# Substitutions in a minibinder against C757.05c

The target was peptidase M20 domain-containing protein C757.05c from Schizosaccharomyces pombe.

Target sequence: GPLNFGYLSWGQHSILEQDSVQLISHQSLLPAGDNLISLHKSLVEIESLGGNEVNVSDFLKSYLESKGLTVELQRVSSNPTVRDNVYAYLGSQRNTKVVLTSHIDTVNPFLPYYIEGDKIHGRGSCDAKSSVAAQIFAMLELMSEGKVQEGDLSLLFVVGEEIDGIGMKTVANKLNADWEVAIFGEPTENKLGVGHKGNFRFDVYAHGKACHSGYPQEGFSAIEFLLRQCVKLMDTDLPKSKLLGPSTINIGTIEGGAAANILAAEAKAEVFIRVAEDIETIRDIAEDLFDTEHSEIKVIQYSPPQYLDYDIPGMDTVVLAYATDIPYLSDRKMKIYLFGPGSIREAHGPNEYVTFSQLFEGLNGYKRMVMYNLR

Starting binder: DKVEIEVTYNGRTYEYYFDTPEKAIRFIKMLLRRIAKRGAKEVTITVTSEDPEELERLAEEIKEALEKLGYKSVEITVEGNKVTITAKE

The predicted pose of the binder on its target:
Amino acid sequence: GPLNFGYLSWGQHSILEQDSVQLISHQSLLPAGDNLISLHKSLVEIESLGGNEVNVSDFLKSYLESKGLTVELQRVSSNPTVRDNVYAYLGSQRNTKVVLTSHIDTVNPFLPYYIEGDKIHGRGSCDAKSSVAAQIFAMLELMSEGKVQEGDLSLLFVVGEEIDGIGMKTVANKLNADWEVAIFGEPTENKLGVGHKGNFRFDVYAHGKACHSGYPQEGFSAIEFLLRQCVKLMDTDLPKSKLLGPSTINIGTIEGGAAANILAAEAKAEVFIRVAEDIETIRDIAEDLFDTEHSEIKVIQYSPPQYLDYDIPGMDTVVLAYATDIPYLSDRKMKIYLFGPGSIREAHGPNEYVTFSQLFEGLNGYKRMVMYNLR
Amino acid sequence: DKVEIEVTYNGRTYEYYFDTPEKAIRFIKMLLRRIAKRGAKEVTITVTSEDPEELERLAEEIKEALEKLGYKSVEITVEGNKVTITAKE
């Protein structure tokens, strides 16, 4: 490439011409221009689509070690590619009072980094590399200010959140680190998440007996049965959550039958319930309606609602419609917060971005949350 | 009008919120039948309402439902705008 003299070489001596010092290339941005924005840029520019996170894990290990942190890579899988979670802390004490955590994978497709006005664009610029960068700088600034010591604070960055959750699942089962408080990073517009609804998704397969539609007493319509049961489900008064609002029911697809003059021998529906409270009872209701001599139910997704801590004075709150990795740690005896820069409405889309102000507000928010919980 | 209900059984606590007492009682009666079917030996229900007459009515309906389900010891404790009903098999 051209002589981009990032006169940015370290650990290497070279003879450079006057005036043309260019250089560089590039690639480690760690020593030069080391600030929140440059770290965020480095993270976004490293492609880490789900299943292909190794380069960002390796970058984080090098970066965090260069800041004096002890870093463990936790192998999640090696096939078809290496996938490592990143766990970092000060000194040798692996158990810390507070952990700041977020995921390092992104959804498809990759989008290049660029700045337009006050917006920083790129895949993962909001979800969730904004949180990763802000959390890292929250720790670094608190260290430099003398406000955190060994045992106070750690960083945990996981793979696979957007696809399979395997990173946080591996943490829950095998990392063997204890925390009193976990602060999860996701786009919440820098507000404390009070919780998110659960997901109950299932398929219903109804079975009938075909016959000529003129003699319906000779058969049993799978479509008629399924429609009637779906209406009963939709008419069920599901409880509301004071914090999360109502549970909602969506009959997303329905199909069946062979022809207009034949009672349907088979029918199928795909149902998605956003659960505000008591997923077990909602499942019982669905089973009573659909697990019968005329039908069966196949559970596709079953994730209870998540309630969170939001007790930090002066911070606004929000109810979130999306799911997170939090449930993998929800059985632990600890406080759990959810907070991060940017809006989920901009994430996952073709125009993902976060703003400069959102990043700095997020940084300050994480520092505030850490200090509140260390007092 | 609005009713909050907390139910504890088998070591777990669930919180429910309803716009009307009618919706609350309909749901809780259905829930208690399912809890009994699951074999719970003890159930604690806390009802919170700003309307004292509704609170008494809900407590009575819940007690009756528990007795019909076979719980032999049903105790009611009142504390301000809350009523706690504890039932044991």

All structures and binding outcomes here were predicted by computer, not measured.

1. The first round combined F18->W, D19->E and K23->S. In the starting binder, F18 (strand 2) lay against target P239, D19 (a loop) formed a salt bridge with target K240, and K23 (helix 1) touched target D237. The variant looked like a worse binder in the prediction, so the start remained the baseline. No reliable placement emerged to show which change hurt.

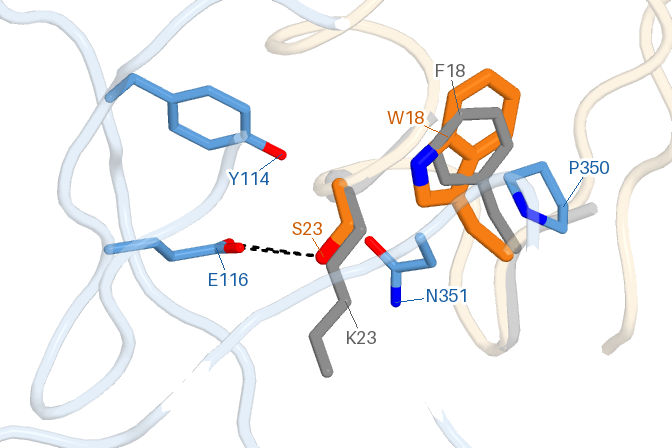
F18->W and K23->S near target Y114, E116, P350 and N351, with the old binder overlaid on the new pose, old side chains gray, new ones orange and target residues blue. These views use one predicted model apiece and draw its polar contacts as dashes; only those that persist from model to model count as bonds in the text.

2. Consider D19->E with F27->M. Binder D19 had paired with target K240, while F27 on helix 1 rested on target P239 and T281. Predicted affinity fell below the baseline, and both were dropped. The pose was uncertain, though a flexible methionine may have filled that space less well than an aromatic ring.

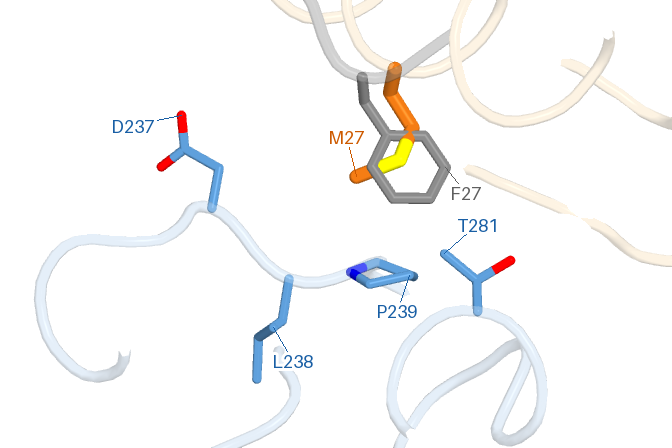
F27->M beside target D237, L238, P239 and T281.

3. E15->K and Y17->D changed strand 2. Binder E15 had a backbone hydrogen bond to target E277, and Y17 paired backbones with target K240 while lying against K240 and K242. The computed guess was weaker binding, so the baseline stood. Without a dependable pose, I could only suspect that aspartate lacked the surface tyrosine had offered those lysines.

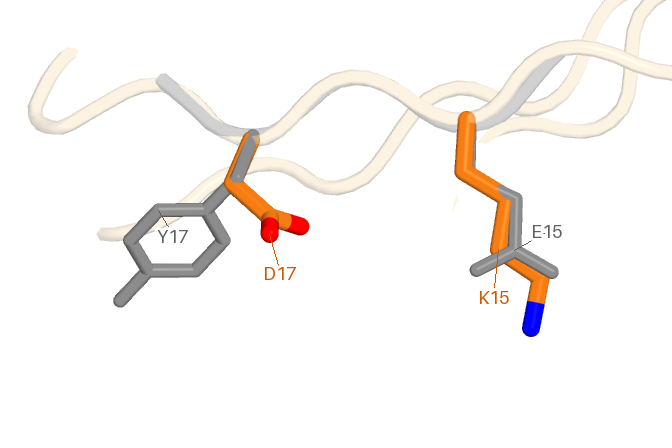
Y17->D and E15->K, with the old binder overlaid on the new pose and no target residue close enough to draw.

4. Next came D19->E, F27->W and M30->L. Binder D19 had bridged to target K240, F27 had touched target P239 and T281, and M30 on helix 1 had met target T281 and I285. Modelling suggested a more potent binder, which became the baseline. E19 kept the salt bridge, L30 touched only target I285, and W27 spread across target L238, P239, D278, T281 and I285. The larger ring plausibly buried more surface, though its effect was not isolated.

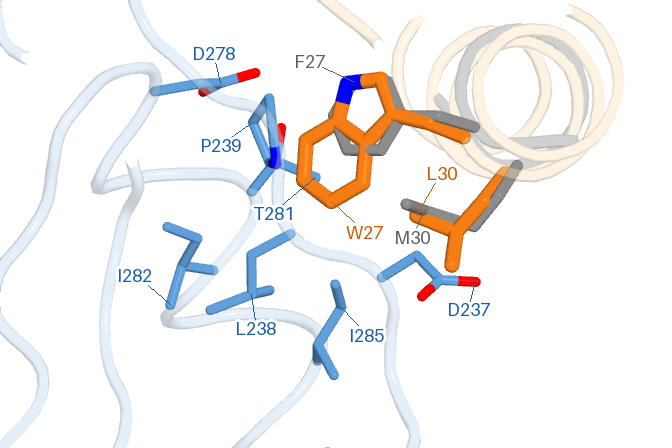
F27->W and M30->L among target D237, L238, P239, D278, T281, I282 and I285.

5. W27->F and L30->F altered the tryptophan covering that patch and the leucine on target I285. This variant looked like a far worse binder than the baseline in the model and was discarded. It had no trustworthy pose, but a bulky ring at binder position 30 apparently could not make up for a smaller one at 27.

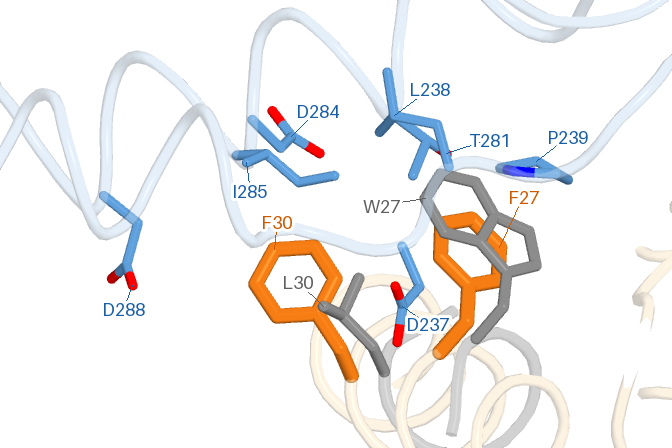
W27->F and L30->F with target D237, L238, P239, T281, D284, I285 and D288.

6. Take W27->F, L31->I and I35->F, all on helix 1. Binder W27 had covered the patch around target P239, L31 had touched target T281, and I35 had no lasting contact. Computed affinity dropped sharply, leaving the baseline in place. The complex was too uncertain to separate lost ring surface from possible disruption of the binder's own packing.

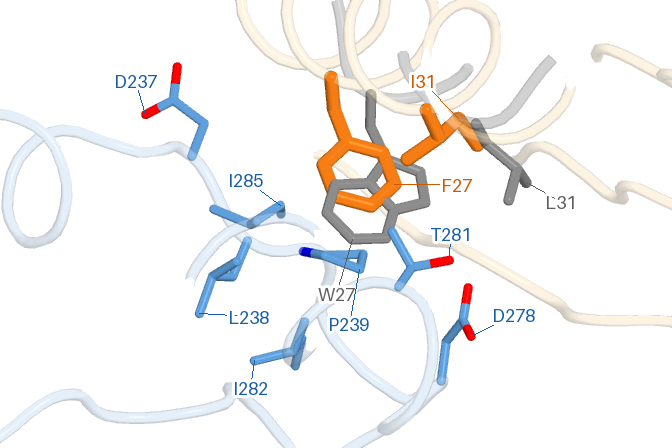
W27->F and L31->I with target D237, L238, P239, D278, T281, I282 and I285.

7. This round joined Y17->E, W27->F and L30->M. Binder Y17 had lain along target K240 and K242, W27 over the target's P239 patch, and L30 on target I285. Binding was expected to weaken greatly, and nothing was kept. No convincing pose was found; perhaps trimming aromatic surface from both strand and helix left too little to anchor the binder.

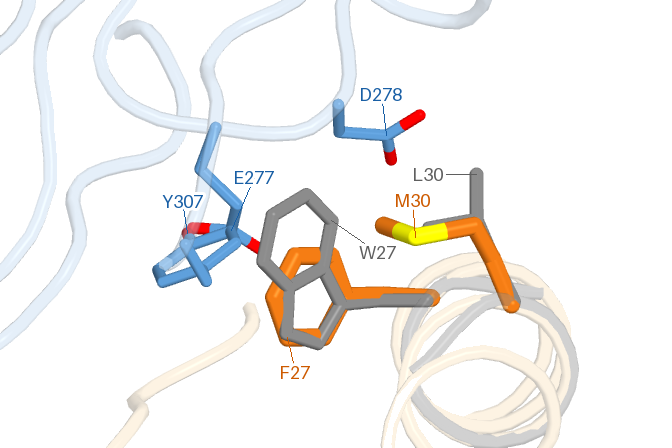
W27->F and L30->M near target E277, D278 and Y307, with the old binder overlaid on the new pose.

8. W27->F and L30->M were then tried with R34->M. Binder W27 and L30 both reached target I285, while R34 on helix 1 lay against target D284 and I285 and bridged to D288. The prediction was a much less potent binder, so the baseline held. Methionine could not supply arginine's charge beside those aspartates, but the unsettled pose left that explanation tentative.

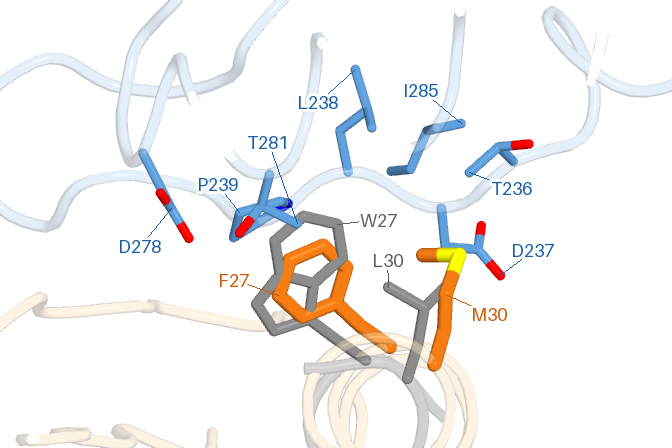
W27->F and L30->M with target T236, D237, L238, P239, D278, T281 and I285.

9. K2->E, R26->Y, W27->F and L30->I came together. Binder K2, in a loop, had no steady contact, R26 on helix 1 bridged to target D237, and W27 and L30 shared target I285. The variant looked like a far better binder in the model and became the baseline. Y26 lay against target K232, T236, I285 and L289 and hydrogen-bonded to D288. F27 covered target P239, D278, T281 and I285, I30 met target T281, D284, I285 and D288, and E2 grazed target K240. Binder F18 and E19 gained contacts around target D237, while the salt bridges from E4 to target K242 and R12 to target E280 disappeared. Broader packing along the helix may explain why phenylalanine sufficed here, unlike in rounds 5 to 8.

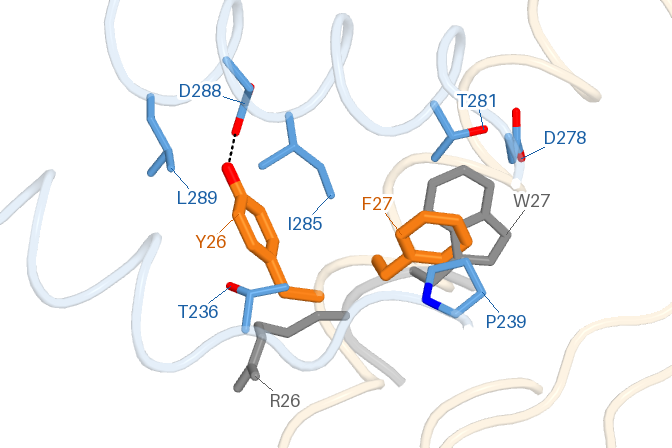
W27->F and R26->Y with target T236, P239, D278, T281, I285, D288 and L289, the old binder overlaid on the new pose.

10. Consider the reversions E2->K and Y26->R. Binder E2 had brushed target K240, and Y26 had sat by target I285 and L289, bonded to D288. Predicted affinity fell far below the baseline, and both were rejected. No firm pose remained, suggesting that F27 and I30 needed their partners from round 9. Losing tyrosine seemed the likelier cause, though lysine near target K240 could also have contributed.

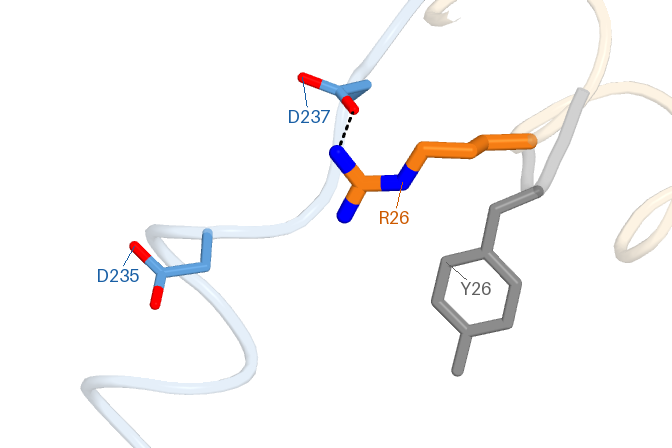
Y26->R near target D235 and D237, with the old binder overlaid on the new pose.

11. R12->E and E15->T on strand 2 accompanied E22->R, A24->S and K37->R on helix 1. Binder A24 had grazed target D237, and the others had no persistent contact. The model's guess was stronger binding, so all five entered the baseline. S24 still only brushed target D237 and the rest gained no steady partner, so the contacts did not explain the gain.

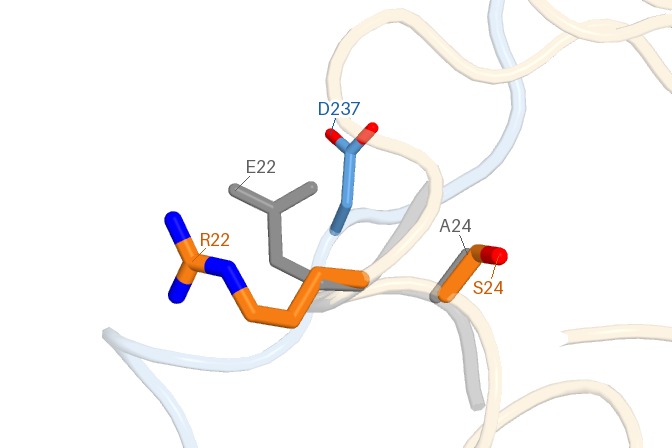
A24->S and E22->R with target D237.

12. Y26->S, F27->S and I30->S changed one face of helix 1. Binder Y26 had touched target T236, D288 and L289, F27 target P239, D278 and T281, and I30 target D284 and D288, with all three meeting target I285. The serines were predicted to render the binder far less potent than the baseline and were not kept. S26 and S30 only skimmed the surface, S27 hydrogen-bonded to the target D237 backbone, and binder Y16 lost its hold on target P239 and its bond to D278. A new salt bridge from binder R37 to target D284 apparently could not replace the lost packing.

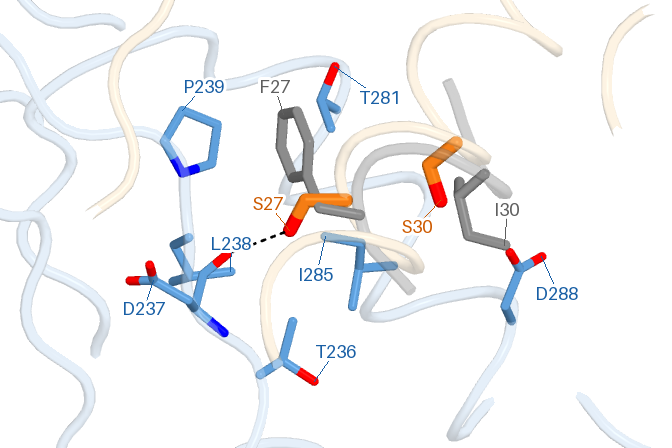
F27->S and I30->S with target T236, D237, L238, P239, T281, I285 and D288.

13. I30->M alone replaced the side chain lying on target D284, I285 and D288. In the prediction it looked like neither a better nor a worse binder, so the baseline kept I30. M30 touched the same residues, with some contacts shifting elsewhere, suggesting that either medium-sized hydrophobic side chain suited this setting.

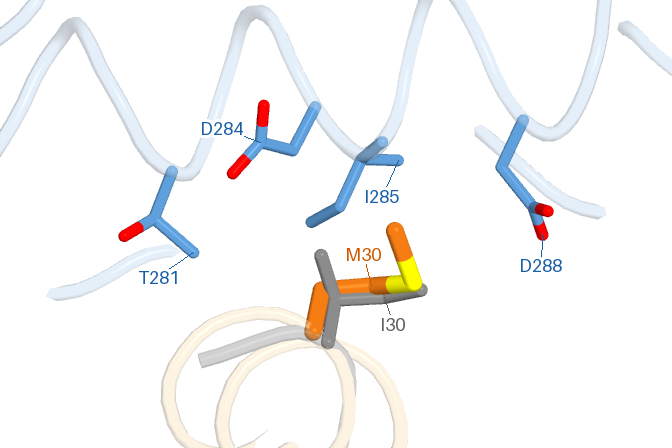
I30->M beside target T281, D284, I285 and D288.

14. Take Y16->K on strand 2, where tyrosine had rested on target P239 and D278 and hydrogen-bonded to the latter. Computed affinity was about unchanged, and the baseline kept Y16. K16 left target P239 but formed salt bridges with target E277 and D278, so charge pairing may have offset the lost ring contact.

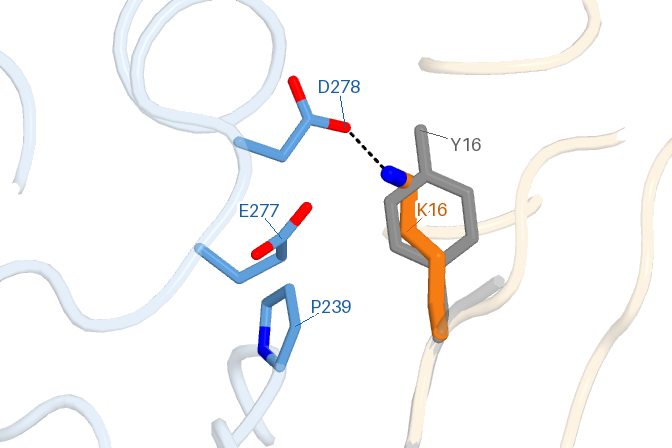
Y16->K beside target P239, E277 and D278.

The best design came from round 11 and was predicted to bind far better than the start, with a confidently modelled interface. It carried K2->E, R12->E, E15->T, D19->E, E22->R, A24->S, R26->Y, M30->I and K37->R.

Final binder: DEVEIEVTYNGETYTYYFETPRKSIYFIKILLRRIARRGAKEVTITVTSEDPEELERLAEEIKEALEKLGYKSVEITVEGNKVTITAKE

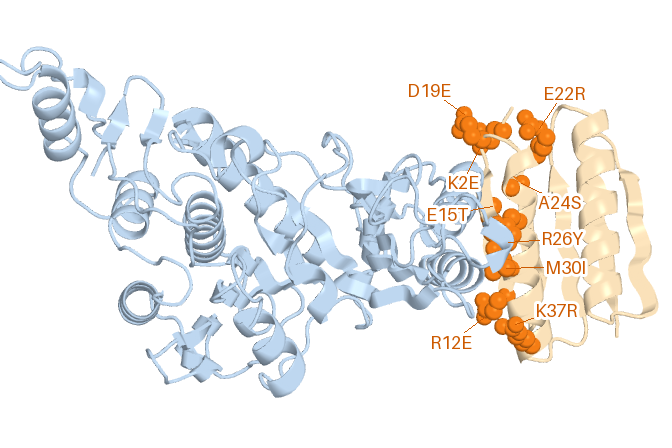
The final complex, with the target pale blue, the binder pale orange and side chains that differ from the start as orange spheres.

The predictions favored a hydrophobic helix face over target P239, T281, I285 and L289. That meant tyrosine at binder position 26, also bonding to target D288, an aromatic at 27, and isoleucine or methionine at 30. Alongside it, binder Y17 paired backbones with target K240, F18 covered target D237 to P239, and position 16 accepted tyrosine or lysine beside target D278. Complementary charges lined the rim, though they were not tested singly: binder E2 and E19 met target K240, while R33, R34 and R38 faced target D278, E280, D284 and D288.

The predictions disfavored serines across the helix face, and shrinking binder W27 to phenylalanine while position 26 was arginine. Variants with an acidic residue at binder position 17 or methionine at 34 also fared worse, though always alongside other substitutions.